# Editing a minibinder against a START-like domain protein

The surface covered by this minibinder, on a START-like domain-containing protein from Prevotellaceae, spans a set of strands bearing a tryptophan and a helix lined with aspartates. Nonpolar patches lie among many negative charges and a few positive ones.

The target sequence is: MSKQQVLIERELQSNSKDRIWSIISDTDKLSRWIADEIQEEGKKLHFIWGDLQSSHDSRMATIAKKVKYHYIRLKWTDEEDPNAFLELRMEKSSISDNYVLFITDFAEPDDIDTMEDLWADNLDRLHQFSGL

The 83-residue binder starts as: MKEFSREEVEKMRRVIRLILHSPRAIFYALRVLRKILDPDEYRAVKDALRSVRGDPEALRRFLRSLLDVVDEYLERLEEEEER

Computed backbone of the complex, before any changes:
Amino acid sequence: MSKQQVLIERELQSNSKDRIWSIISDTDKLSRWIADEIQEEGKKLHFIWGDLQSSHDSRMATIAKKVKYHYIRLKWTDEEDPNAFLELRMEKSSISDNYVLFITDFAEPDDIDTMEDLWADNLDRLHQFSGL
Amino acid sequence: MKEFSREEVEKMRRVIRLILHSPRAIFYALRVLRKILDPDEYRAVKDALRSVRGDPEALRRFLRSLLDVVDEYLERLEEEEER
Repeated sequence: MSKQQVLIERELQSNSKDRIWSIISDTDKLSRWIADEIQEEGKKLHFIWGDLQSSHDSRMATIAKKVKYHYIRLKWTDEEDPNAFLELRMEKSSISDNYVLFITDFAEPDDIDTMEDLWADNLDRLHQFSGL
Repeated sequence: MKEFSREEVEKMRRVIRLILHSPRAIFYALRVLRKILDPDEYRAVKDALRSVRGDPEALRRFLRSLLDVVDEYLERLEEEEER
């Protein structure tokens, strides 16, 4: 069964392209809102949840494409749907001059609600640590 | 009523404990549970987790009650293996 695309968007409170690019592309910054730790090795990102010393689990992604100041696209190495990816994209709003973060992810139809909850929680963490 | 293997029950215990340590892991844990539970069981657990995840105390109580069920299941399997 093919997964469905889920698009989440959040206007961020900044017009700084460097600031926004860092929160979607810098693994130290990503580990403040998407995972508990992210380890980068070449084009591979190792996402870790939990505590490495006790209970944790992980998921590996490959950086499929990275276009500075625009987007980073990841593919999970355990993903069976060839059309599925995770993408974090930044675009400047022509109305507010602030950046809008567009998140594209993929979920089974009966898990779309859970994925929307996941990204809402992640974006709340982004706001908590960065003010954005 | 589905019977679970020891491996499946131990994996369920592991992912439930993961959420207790890191609520961010809920989606990852649900991905694992989807492979183990039948569709009705999965929906029930998913709906329960979604209903409590915004309340840290309720989430912890629910997860601990699930661990109790899982631990009792593991005890039953151990008793059957010793027979």

Binder helix 1 lies against target Trp49 and Ser55 through Asp57. Helix 2 reaches from the target's strands to its Met115 and Leu118, while helix 3 follows the acidic target helix from Asp110 to Asp121.

All structures here are computed, and each outcome reflects how a model rates the predicted interface, with nothing measured. Every trial edits the best binder so far, called the parent.

Trial 1. H21Q replaces a helix 1 histidine that rests against target Ser55. The edit is favored by the calculation and becomes part of the parent. Glutamine keeps that contact and adds a hydrogen bond to the Ser55 backbone, probably because its flexible amide reaches a partner that the ring misses.

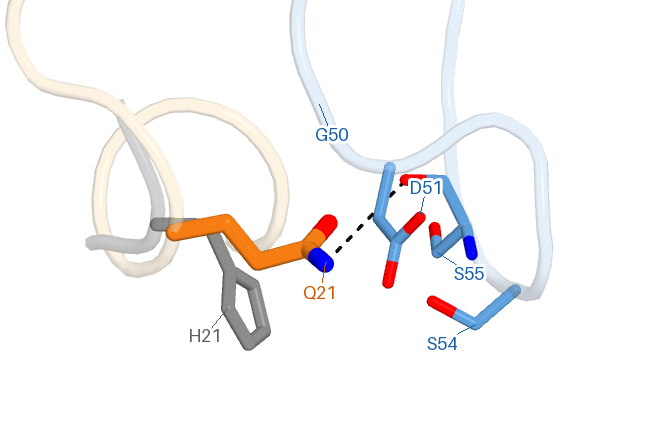
H21Q near target Gly50, Asp51, Ser54 and Ser55, with the old side chain gray, the new one orange and target residues blue. In every panel, a dashed line is a polar contact in that particular model; the description keeps to bonds found in a majority of the models.

Trial 2. Q21H+S22P+R24A restores the histidine and changes two nearby residues. Binder Ser22, in a loop, hydrogen-bonds to target Asp36, while Arg24 in helix 2 forms a salt bridge with Asp36 and bonds to the target backbone at Ser31, Arg32 and Ala35. The combination is predicted to be severely damaging. No reliable placement of the binder emerges. Since the starting design docks with His21, suspicion falls mainly on the other two edits, which remove polar anchors.

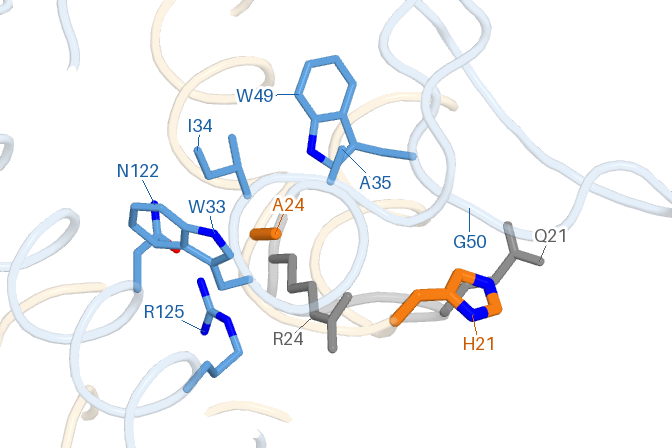
R24A and Q21H, with target residues including Ala35, Trp49 and Arg125.

Trial 3. Y28M swaps out a helix 2 tyrosine that touches target Trp49, Asp57 and Arg59 and hydrogen-bonds to Asp57. The prediction is essentially unchanged, so the parent stays. Methionine loses the hydrogen bond but covers the same residues plus target Ser58, suggesting that filling this space matters more than supplying a hydroxyl.

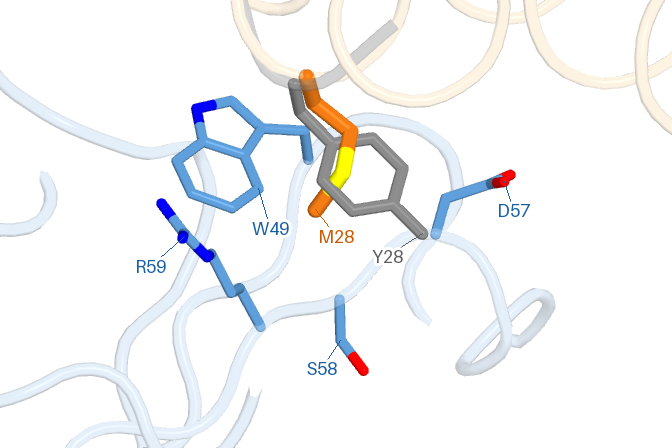
Y28M beside target Trp49, Asp57, Ser58 and Arg59.

Trial 4. L18Q puts an amide where a helix 1 leucine nestles against target Trp49 and His56. It comes out far behind in the prediction. Glutamine only grazes target Trp49 and Asp57, and binder Arg24 loses some of its bonds to the target backbone. A polar group is probably a poor cover for the tryptophan's broad ring.

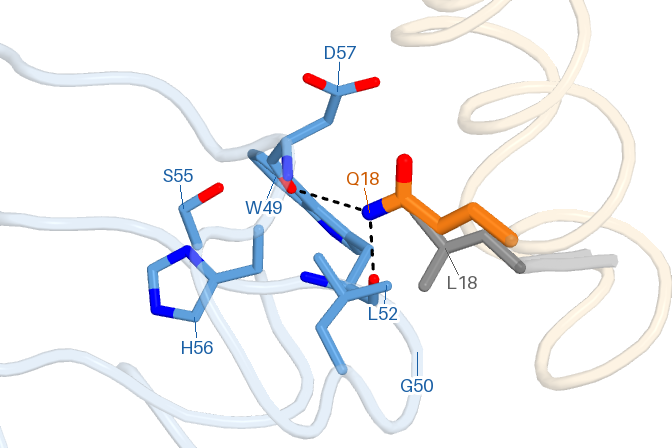
L18Q among target residues including Trp49, His56 and Asp57.

Trial 5. K46F changes a helix 3 lysine that pairs with target Asp111, hydrogen-bonds to the Asp110 backbone and leans on Thr114. The calculation strongly disfavors it. The binder is left without a dependable docked position. Phenylalanine offers neither charge nor a side-chain hydrogen bond donor, both of which this acidic spot likely needs.

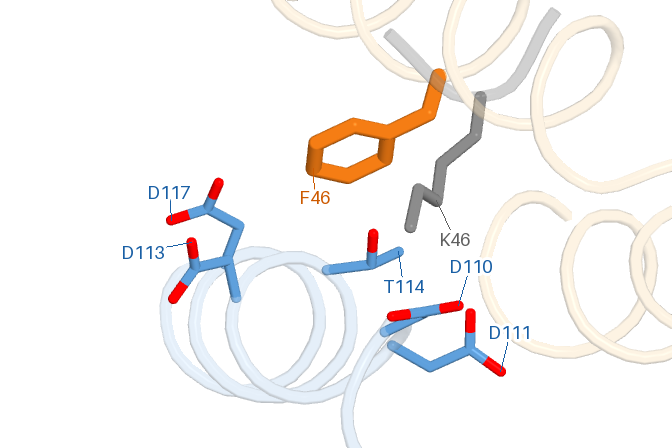
K46F near target Asp110, Asp111, Asp113, Thr114 and Asp117.

Trial 6. L18I+R50Q+R53K alters the leucine beside target Trp49 and two helix 3 arginines. Binder Arg50 forms a salt bridge with target Asp117, and binder Arg53 with Asp117 and Asp121. Together the edits are predicted to diminish binding sharply. Ile18 still sits against the target, but Gln50 keeps only a hydrogen bond to target Thr114, and Lys53 scarcely reaches the aspartates. The lost salt bridges are the likeliest cause, though no edit is isolated.

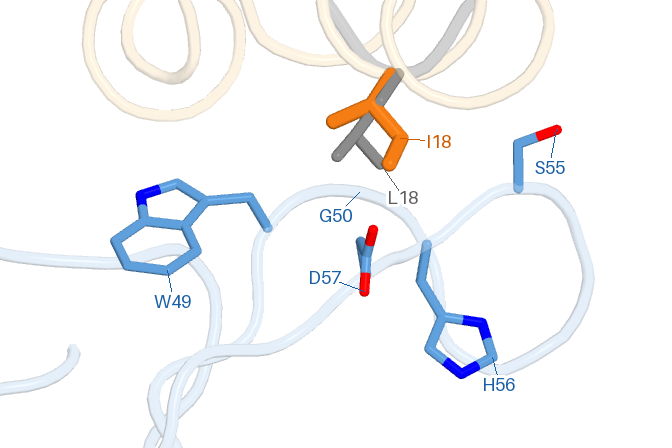
L18I with target Trp49, Gly50, Ser55, His56 and Asp57.

Trial 7. R31Y replaces a helix 2 arginine that lies against target Arg59 and near target Lys3, both also positive. This edit is predicted to boost binding greatly and is carried forward. Tyrosine rests on Arg59 and target Asp78 and hydrogen-bonds to the latter, while binder Lys11 gains a salt bridge to target Asp57. The neutral ring plausibly relieves repulsion while fitting both neighbors.

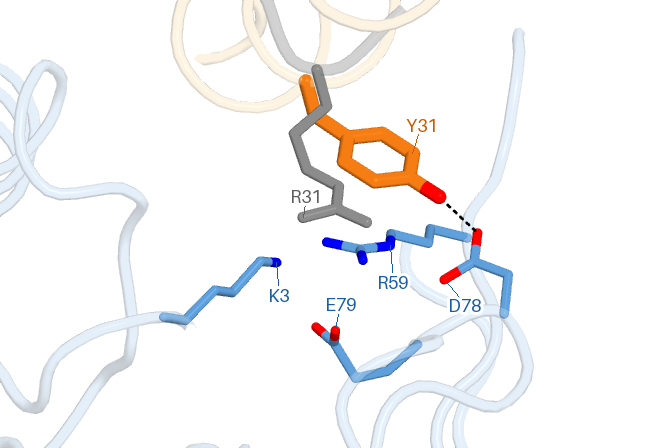
R31Y amid target Lys3, Arg59, Asp78 and Glu79.

Trial 8. R17L+F27L+R53H edits each of the binder's interface helices. Arg17 has no lasting target contact, Phe27 sits on target Met115, Leu118 and Trp119, and Arg53 bridges target Asp117 and Asp121. The variant comes out about level in the prediction and is not adopted. Leu17 stays off the interface, and Leu27 covers the same nonpolar patch. His53 trades the salt bridges for a hydrogen bond to Asp121 and contact with Asp117, Leu118 and Asp121, which may partly compensate.

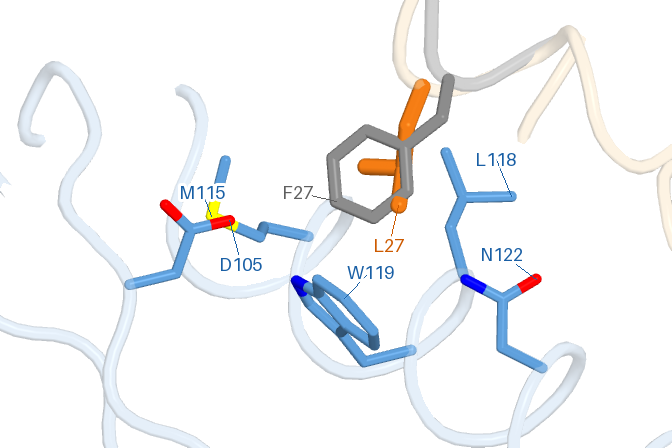
F27L beside target residues including Met115, Leu118 and Trp119.

Trial 9. K46E reverses the charge of the binder lysine that meets target Asp110, Asp111 and Thr114. The predicted damage is large. The model cannot settle on a bound arrangement, presumably because glutamate repels the aspartates. Alongside K46F, this points to a need for positive charge here.

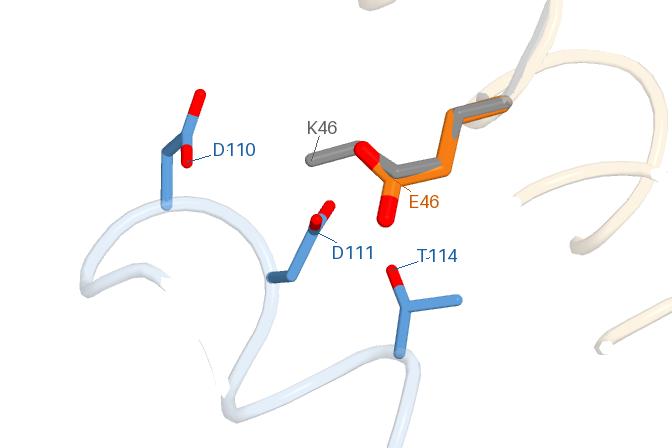
K46E, laid onto the parent's pose, near target Asp110, Asp111 and Thr114.

Trial 10. F27L, now alone, shrinks the binder side chain lying on target Met115, Leu118 and Trp119. It is predicted to be tolerated, with no real gain, and the parent keeps phenylalanine. Leucine reaches the same residues, so this patch seems to accept nonpolar bulk with or without an aromatic ring.

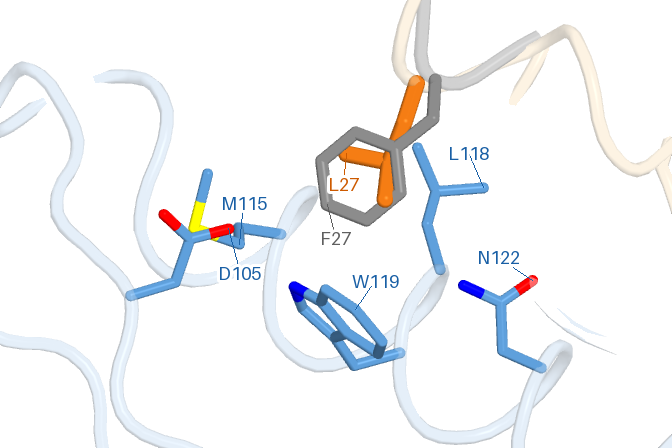
F27L with target Asp105, Met115, Leu118, Trp119 and Asn122.

Trial 11. F27H+Y31W+R53F changes that same phenylalanine, the tyrosine bonded to target Asp78, and the arginine paired with target Asp117 and Asp121. The set is disfavored by the calculation. His27 loses touch with target Met115, Trp31 keeps its neighbors but lacks the hydrogen bond, and Phe53 lies on target Leu118 and Asp121 without salt bridges. Any of these losses could contribute.

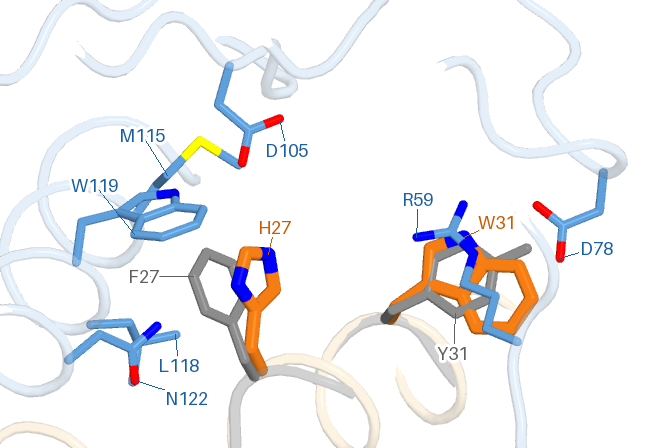
F27H and Y31W, with target residues including Arg59, Asp78, Met115 and Trp119.

Trial 12. S22H enlarges the binder loop serine that hydrogen-bonds to target Asp36. The variant falls behind the parent in the prediction. Histidine keeps the bond and adds contact with Asp36 and target Gly50, so the contacts do not explain the decline.

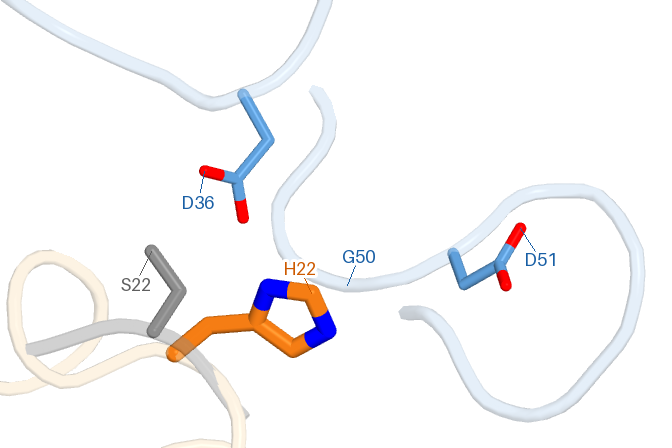
S22H next to target Asp36, Gly50 and Asp51.

Trial 13. Y31V+R34A+R53M replaces the tyrosine against target Arg59 and Asp78, along with two binder arginines: Arg34 in helix 2, paired with target Asp110 and Asp111, and Arg53, paired with target Asp117 and Asp121. Predicted binding drops steeply. Val31 reaches only Arg59, Ala34 has no stable contact, and Met53 rests on target Asp117 and Leu118. New salt bridges from binder Lys35 to target Asp78 and binder Arg43 to target Asp110 apparently cannot replace the lost polar contacts.

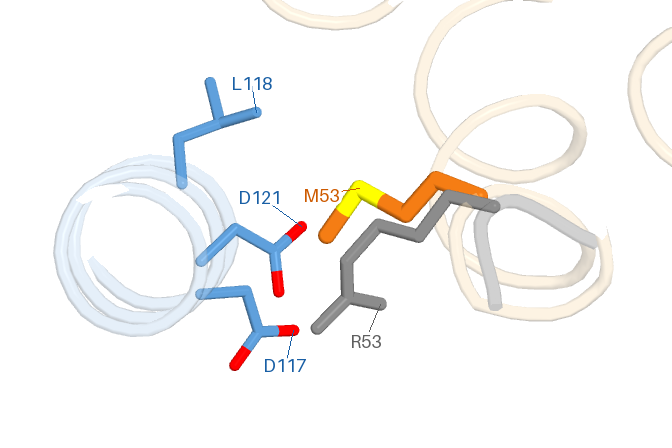
R53M alongside target Asp117, Leu118 and Asp121.

Trial 14. Y31S puts a serine in place of the binder tyrosine that spans target Arg59 and Asp78. It is heavily disfavored by the calculation. Serine has a hydroxyl too, but makes no persistent target contact. Being neutral therefore seems insufficient here: tyrosine's ring likely supplies both a packing surface and the reach to Asp78.

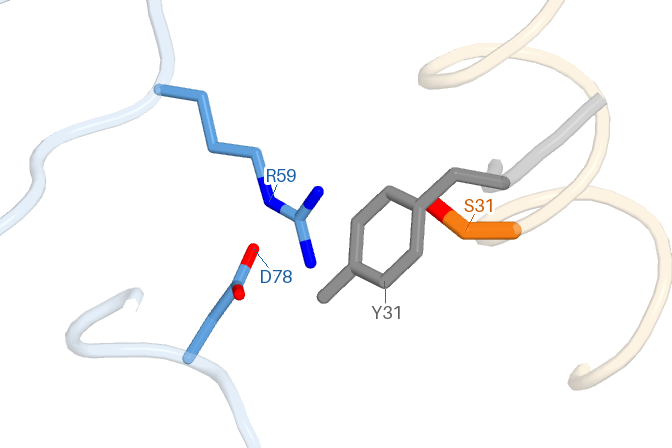
Y31S with target Arg59 and Asp78.

Trial 15. R53H, by itself, replaces the binder arginine that bridges target Asp117 and Asp121. It is predicted to diminish binding. Only a hydrogen bond to Asp121 remains, as might be expected of a shorter, mostly neutral side chain. His53 makes broader contact in trial 8, which may account for the level result there, though how the accompanying edits would help is unclear.

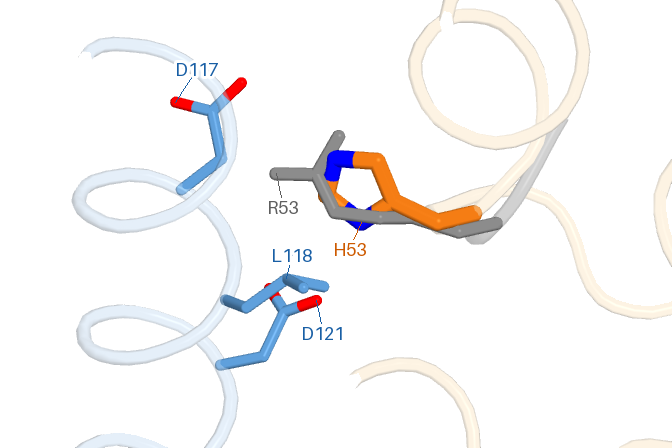
R53H near target Asp117, Leu118 and Asp121.

Trial 16. L18I+R24K+Y28F edits the leucine on target Trp49, His56 and Asp57, the arginine that holds target Asp36 and nearby backbone, and the tyrosine bonded to target Asp57. The trio comes out ahead in the prediction and becomes the parent. Ile18 extends its contacts to target Gly50 and Ser55. Lys24 keeps the salt bridge and the bonds to the target's Ser31 and Ala35 backbone, without arginine's close charge encounter with target Arg125. Phe28 gives up the hydrogen bond and adds target Ser58. Broader packing and less repulsion may both help, but the credit cannot be divided.

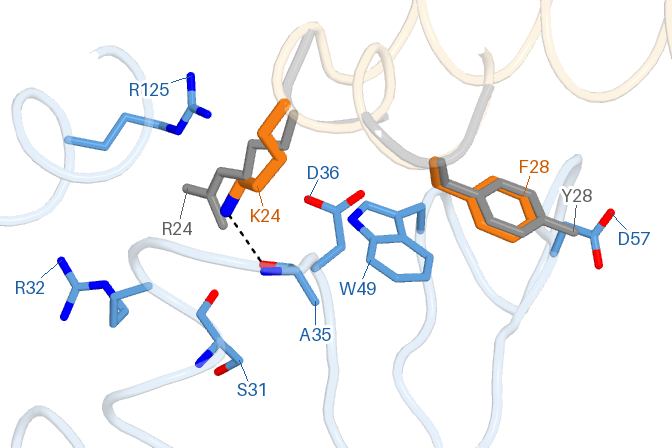
R24K and Y28F, with target residues including Asp36, Trp49, Asp57 and Arg125.

Trial 17. Y31R+K46Q+R50F changes the tyrosine at target Asp78, the lysine at target Asp111 and the arginine at target Thr114 and Asp117. The calculation puts it far behind, and the parent stands. No trustworthy complex is predicted. Returning a positive charge beside target Arg59 while taking two away from the acidic helix probably mismatches both regions.

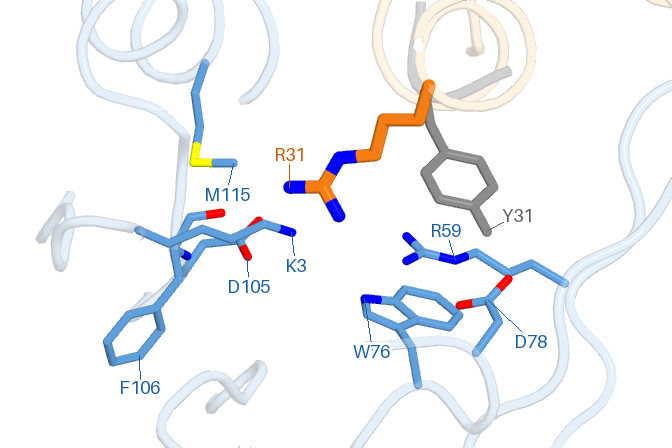
Y31R, laid onto the parent's pose, with target residues including Lys3, Arg59 and Asp78.

The best design overall comes from trial 16. It carries L18I+H21Q+R24K+Y28F+R31Y, has a confidently modelled interface and is far ahead of the start in the prediction.

Its sequence is: MKEFSREEVEKMRRVIRIILQSPKAIFFALYVLRKILDPDEYRAVKDALRSVRGDPEALRRFLRSLLDVVDEYLERLEEEEER

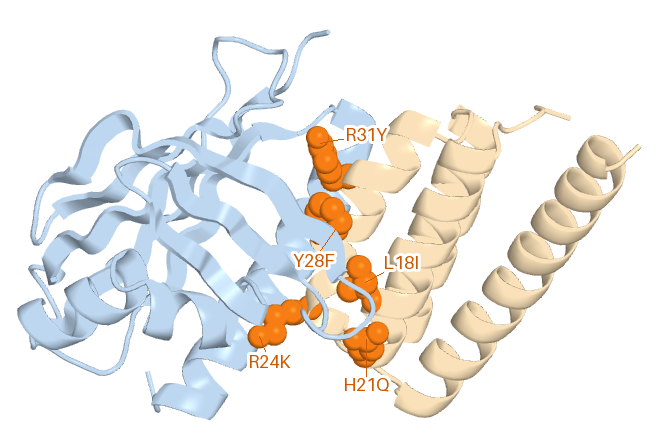
The final complex, with the target pale blue, the binder pale orange and side chains that differ from the start as orange spheres.

Against this target, the predictions favor nonpolar cover for two patches. Binder positions 18 and 28 meet target Trp49, with isoleucine and phenylalanine in the best design, while phenylalanine or leucine at 27 covers target Met115, Leu118 and Trp119. Position 31 does best with tyrosine, which can both lie on target Arg59 and bond to Asp78. Around the binder's loop, the preferred set is Gln21 for a bond to the target backbone, with a small Ser22 and a positive residue at 24 for target Asp36.

Along the target's acidic helix, the predictions favor long, positive binder side chains: Lys46 and Arg53 on the evidence of single edits, and probably Arg34 and Arg50, which change only in combinations. They argue against removing or reversing those charges, putting a polar residue at 18, or making position 31 small or positive. Even on this acidic surface, positive charge appears to pay only where the immediate neighbors suit it.